# A nanobody against an LLM class flavin-dependent oxidoreductase

The starting design is a 121-residue nanobody that sits on several loops and a short helical stretch of its target, an LLM class flavin-dependent oxidoreductase from Actinomycetes. All structures and binding effects here come from calculation rather than experiment.

Target: MRPFRFGVALVAPGSRAEWMDKCRKAEDLGYDVVGVVDHLGRVAPVPALLLAAEATERVRLNTYVLNASFHNPVLLARDLAGLDQFTGGRLEVGIGAGYVRAEFEAAGIEWGTPGQRFDRVVRAVTELERAHEPRPPLLLGGRGDRMLTFAAEHADTIAFTGTAPGAAEGRLALAGPAARAPPGGRG

Starting nanobody: QVQLQESGGGLVQAGGSLRLSCAASGRTSGTDAMGWFRQAPGTEREFVAAIWVDNGGAYYADSVKGRFTISIDKAKNTVYLQMNSLKPEDTAVYYCAAIELKGFDGADDYWGQGTQVTVSS

Predicted structure:
């Protein structure tokens, strides 16, 4: 039994071939998970992970992490279902509240209060659970008591602080898919 | 502890062009993105444009898309805002910002002192 899986959060470069080679290399190096960040000015997770799936055979593919505010939750659930299907069930879903106000302004999305942004995460997870049975493994990003409590109850995967996604690439240490919610252990 | 110094502001006629510069100094290794914000009197500061330091990916406010271009010279730690087809509503103090991401749900913003852009009709 392994206590952790190791992954890498990647930013897709400008060309298809370079991105596919990068994904292939990550798999060849033995990473368990390839994650793609969700930021404006970057290639979005869904298209990037479809190409990553084409370039690889075994690695898990993670939306690491989706900004819940960027997406209509029903339409996001539809896109994730297709991504899971076309990746042969290798999808793992990371969702967070979003933390770069400039991106919200650029996209014309209301920044909102921290509670409103949290509520958008809850809606995204709810629609994912409604649309997927069984649901893909879930990772929740964020801080604060409400998010941590929600993650303890709903998330399957926990990322440690040294693996938090920034704008840049980084290594991930993930507990899962065998990971469960902390001792409150409700399914 | 990044320090930001804007330059290039001034008075320009509508339809004209202006290029702003922002030189970053001090501790720059933690900066993930750089950008421009602006504030006209009696309004809240609003986003204009931002660029990711690592690969140059950029994004813009709707009000400036197609007219403004942000770019970065990593060797000089300097970000530029090329402003074309300027309108009177672009009149504002323009602030450079450095954005340091702190994990999933946090960012620190560091600000310059601003440079005035005035667009006359």

Residues are numbered sequentially along each chain, not by an antibody scheme. The nanobody's framework Phe47 and CDR2 Tyr59 rest on the target helix around Ala102 and Ala106. Also in CDR2, Trp52, Asp54 and Asn55 gather around target Arg42. In CDR3, Leu101 lies against target Tyr99, Phe104 reaches target Tyr64, Val65 and Gly141, and Asp105 forms a salt bridge with target Arg143.

## CDR3 beside target Tyr99

The first variant, G106S, is predicted to bind better than the starting design. Gly106 only grazes target Tyr99, and serine keeps that contact while brushing Arg143. Nearby, the nanobody's Phe104 trades target Val65 and Gly141 for Ala9, Val37 and Thr161. Serine restricts the backbone more than glycine, so the gain may reflect a resettling of CDR3. This variant becomes the current lead.

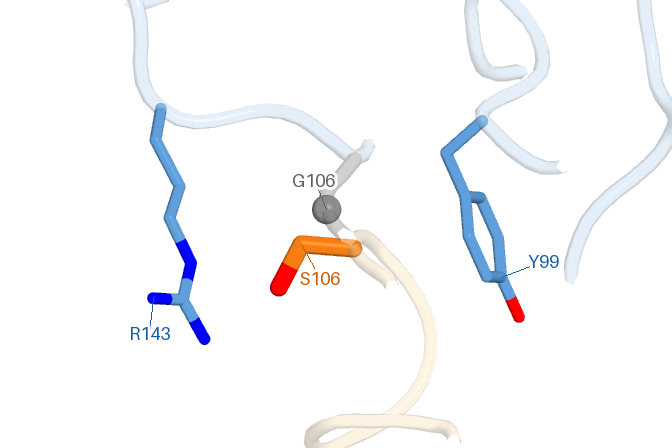
G106S beside target Tyr99 and Arg143, with the old side chain gray, the new one orange and target residues blue. Dashes in these pictures mark polar contacts in a single prediction; the description keeps to bonds found in a majority of the models.

Next door, A107L is predicted to boost binding. Alanine packs against target Tyr99 alone, whereas leucine also reaches Val100, plausibly covering more of this hydrophobic patch. The nanobody's Phe104 returns to target Gly141 and leaves Ala9 and Val37. Leu107 joins Ser106 in the lead.

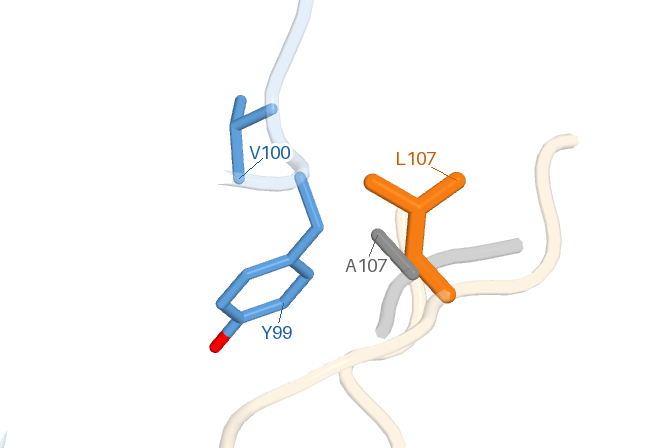
A107L with target Tyr99 and Val100.

## CDR2 and CDR1

With W52D, the nanobody is predicted to bind much worse. The CDR2 tryptophan lies against target His39, Gly41 and Arg42 and hydrogen-bonds to the Leu40 backbone; with aspartate, the complex has no reliable pose. A small carboxylate probably cannot replace the broad indole ring, even near an arginine. Trp52 stays.

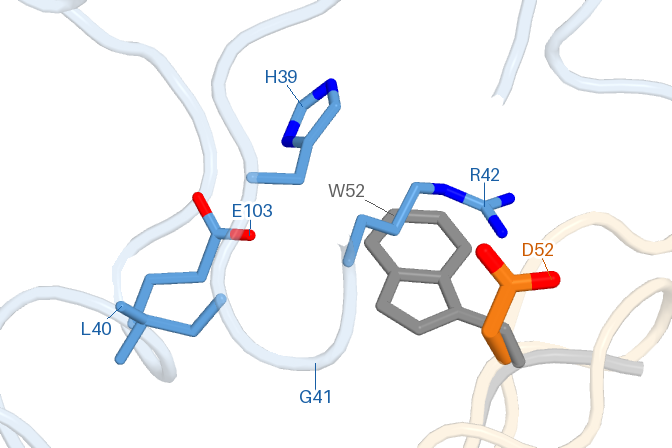
W52D overlaid on the lead's pose, with target His39, Leu40, Gly41, Arg42 and Glu103.

Together, N55D and A58V in CDR2 are predicted to improve binding. Asn55 hydrogen-bonds to target Arg42, while Asp55 packs against it and forms a salt bridge, as the nanobody's Asp54 loses its own. Position 58 just skims target Gly41 as either alanine or valine. Elsewhere, Leu101 gains target Ala167, Asp105 recovers a hydrogen bond to the target's Arg143 backbone, and Trp52 leaves target Gly41. The new charge pairing is an appealing explanation, but neither substitution is tested alone. Both are carried forward.

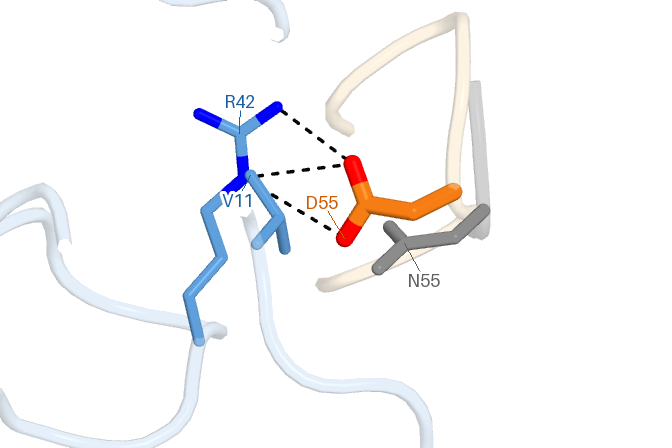
N55D with target Val11 and Arg42.

In CDR1, D32V is predicted to diminish binding sharply. Asp32 makes only glancing contact with target Ala167 and Ala168, yet the valine variant cannot be placed with confidence. Those contacts do not explain so large a loss, and the lead is unchanged.

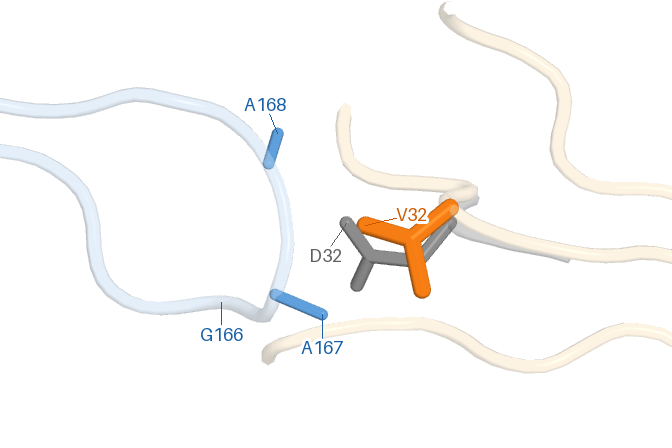
D32V overlaid on the lead's pose, with target Gly166, Ala167 and Ala168.

Back in CDR2, G57P is predicted to bind far worse than the current lead. Gly57 sits lightly against target Gly41, and proline leaves the binding mode uncertain. The loop may need a backbone shape or a close approach that only glycine permits, so the lead keeps it.

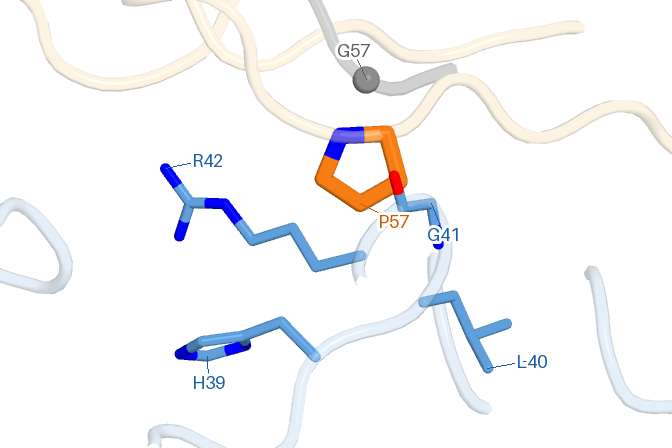
G57P overlaid on the lead's pose, with target His39, Leu40, Gly41 and Arg42.

## Around target Arg42 and Tyr99

Pairing D55R with L107G is predicted to weaken binding greatly. No dependable pose emerges, and the pair is dropped. Arginine replaces the acidic partner of target Arg42 with a like charge, while glycine removes the side chain covering target Tyr99 and Val100. Either could account for the loss.

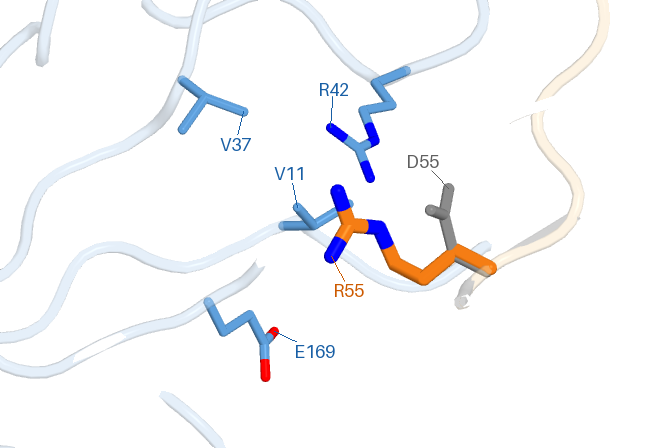
D55R overlaid on the lead's pose, with target Val11, Val37, Arg42 and Glu169.

G57R is also predicted to bind much worse. Where glycine grazes target Gly41, arginine gives no convincing complex. Repulsion from target Arg42 is possible, but uncharged proline fares badly too, so limited room or a need for glycine's flexibility fits both variants better. Gly57 remains.

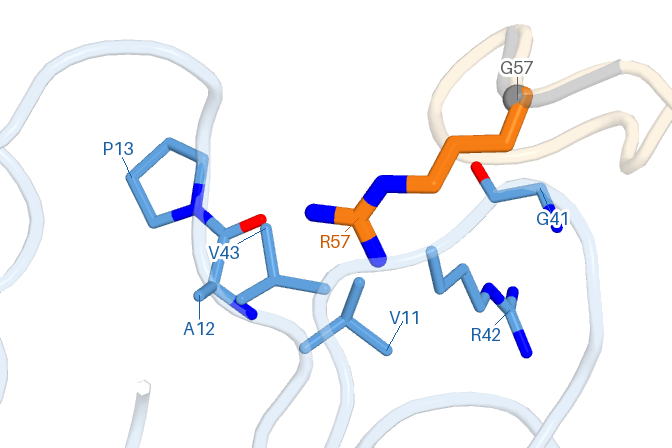
G57R overlaid on the lead's pose, with target Val11, Ala12, Pro13, Gly41, Arg42 and Val43.

In CDR3, G103N is predicted to cause a steep drop in binding. Gly103 hydrogen-bonds through its backbone to target Tyr99, and the asparagine variant has no well-defined pose. An added side chain may crowd the turn or disturb the geometry of that bond. The lead retains glycine.

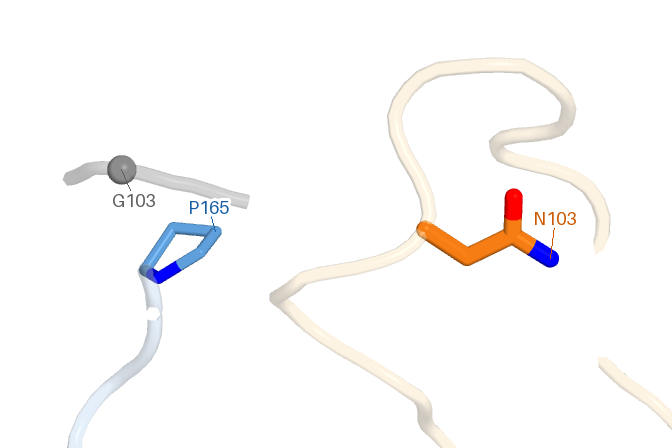
G103N overlaid on the lead's pose, with target Pro165.

## CDR1 beside target Ala167

D32L is predicted to diminish binding severely and is set aside. Aspartate's light touch on target Ala167 and Ala168 gives way to an unreliable pose, as it does with valine. Two hydrophobic replacements behaving alike suggest that Asp32 has a polar role, perhaps in shaping the nanobody's own loops.

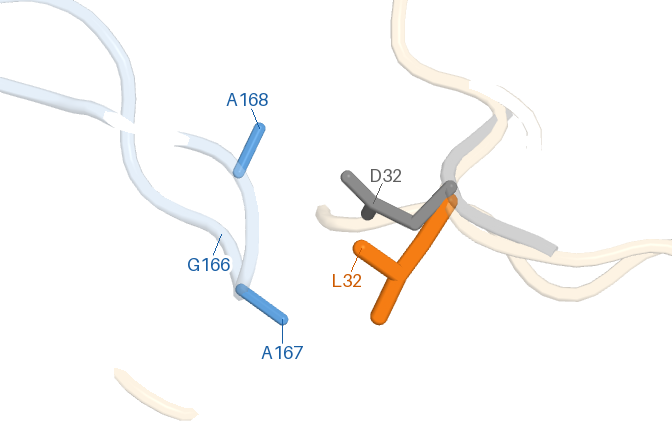
D32L overlaid on the lead's pose, with target Gly166, Ala167 and Ala168.

## CDR2 and CDR3 across the site

The combination of D55I and D105T is predicted to bind far worse. In the current lead, Asp55 pairs with target Arg42, while Asp105 packs against target Gly142 and Arg143, engaging the arginine by both a salt bridge and a hydrogen bond to its backbone. The variant has no trustworthy pose. Lost charge pairing is a likely cause, though the two effects cannot be separated. Both aspartates stay.

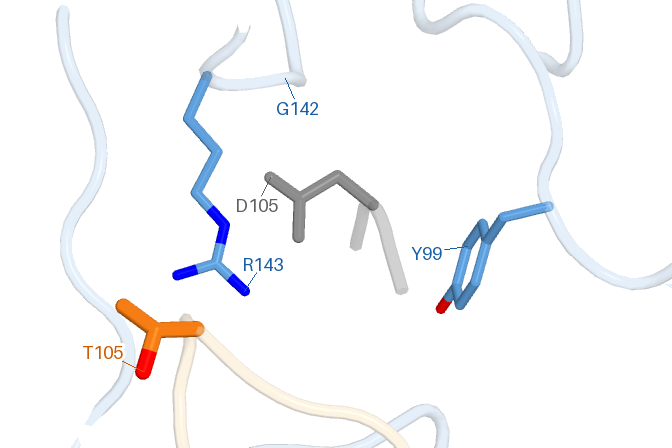
D105T overlaid on the lead's pose, with target Tyr99, Gly142 and Arg143.

K102R is predicted to leave binding about the same. Neither lysine nor arginine at this CDR3 position holds a steady contact with the target, and the charge is preserved, which probably explains the indifference. The lead keeps Lys102.

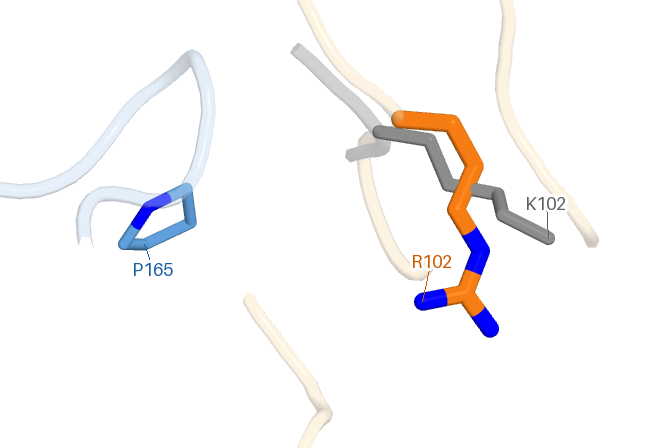
K102R with target Pro165.

Introducing W52L and L101A together is predicted to diminish binding greatly. In the lead, Trp52 touches target His39, Arg42 and Ala167, and Leu101 touches target Tyr99 and Ala167. With both shortened, the nanobody cannot be positioned reliably. Less packing and the loss of tryptophan's hydrogen bond to the target's Leu40 backbone could both contribute. Neither substitution is kept.

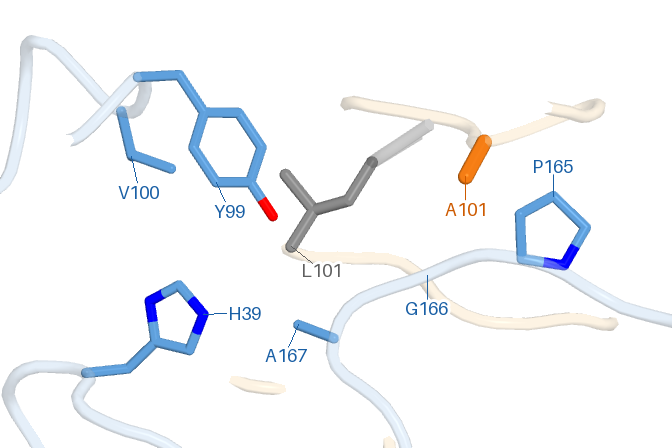
L101A overlaid on the lead's pose, with target His39, Tyr99, Val100, Pro165, Gly166 and Ala167.

On its own, D105Y is predicted to bind much worse. Aspartate fits against target Gly142 and Arg143, whereas tyrosine yields no credible complex. This variant isolates position 105 and suggests that the site needs a compact, negatively charged group, although it cannot distinguish lost charge from added bulk. Asp105 is retained.

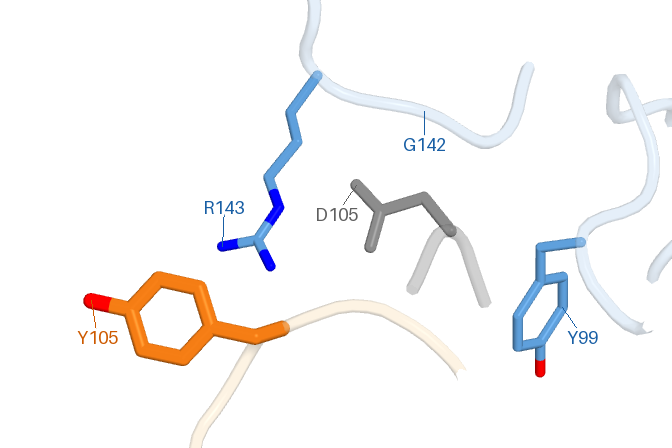
D105Y overlaid on the lead's pose, with target Tyr99, Gly142 and Arg143.

One residue along, S106Y is predicted to bind about as well as the current lead. Serine now only brushes target Tyr99, while tyrosine packs against Arg143 instead. There appears to be room for a ring here, but the extra packing brings no clear benefit, and Ser106 stays.

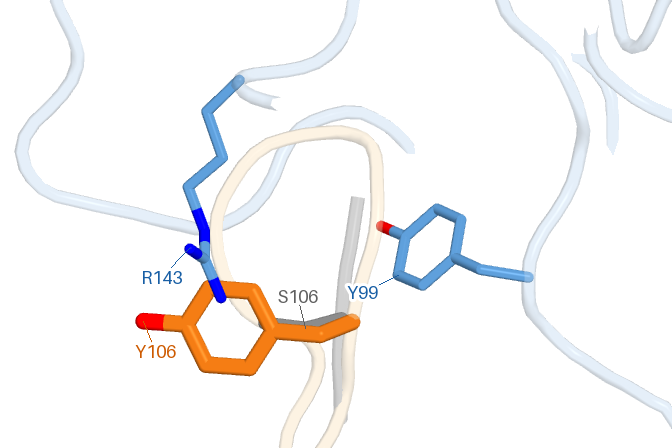
S106Y with target Tyr99 and Arg143.

With W52Y and D105Q, binding is predicted to fall steeply, and the pose becomes uncertain. Tyrosine is aromatic but may not reproduce tryptophan's fit against target His39 and Arg42 or its hydrogen bond to Leu40. Glutamine is polar but cannot form aspartate's salt bridge with target Arg143. Either change could be responsible, and the lead stands.

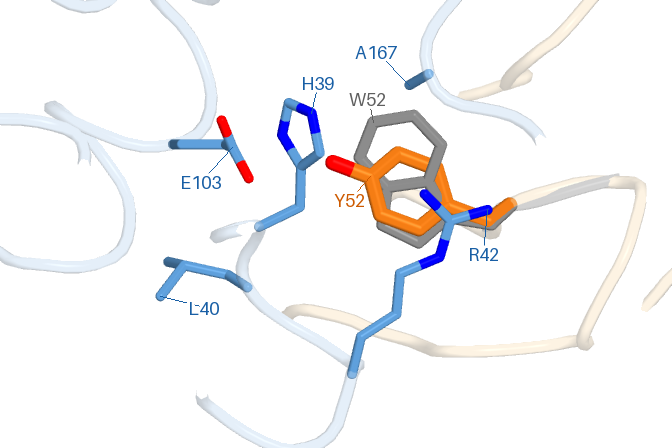
W52Y overlaid on the lead's pose, with target His39, Leu40, Arg42, Glu103 and Ala167.

## The whole interface

The best design overall carries N55D, A58V, G106S and A107L. It is predicted to bind far better than the starting nanobody, and its interface is modelled with confidence.

Final nanobody: QVQLQESGGGLVQAGGSLRLSCAASGRTSGTDAMGWFRQAPGTEREFVAAIWVDDGGVYYADSVKGRFTISIDKAKNTVYLQMNSLKPEDTAVYYCAAIELKGFDSLDDYWGQGTQVTVSS

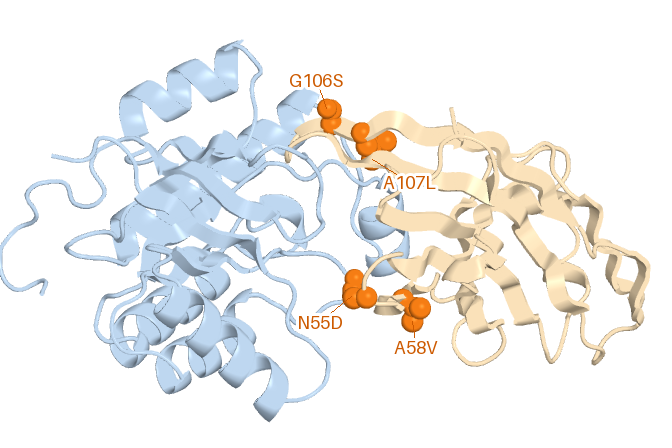
The final complex, with the target pale blue, the nanobody pale orange and the side chains that differ from the start as orange spheres.

The predictions favor a binder that meets the target's arginines with short acidic side chains: Asp55 for Arg42 and, with more direct evidence, Asp105 for Arg143. They also favor tryptophan at position 52 against the target's His39 to Arg42 loop, and leucines at 101 and 107 around target Tyr99, though Leu101 is changed only as part of a pair. The nanobody's aromatic Phe47 and Tyr59 cover the target helix, and Phe104 rests on target Tyr64 and Gly141; none of these is varied.

Positions 102 and 106 appear more forgiving. The changes to avoid, on these predictions, are replacing Gly57 or Gly103, making Asp32 hydrophobic, shrinking Trp52, and removing the negative charges that face the target's arginines.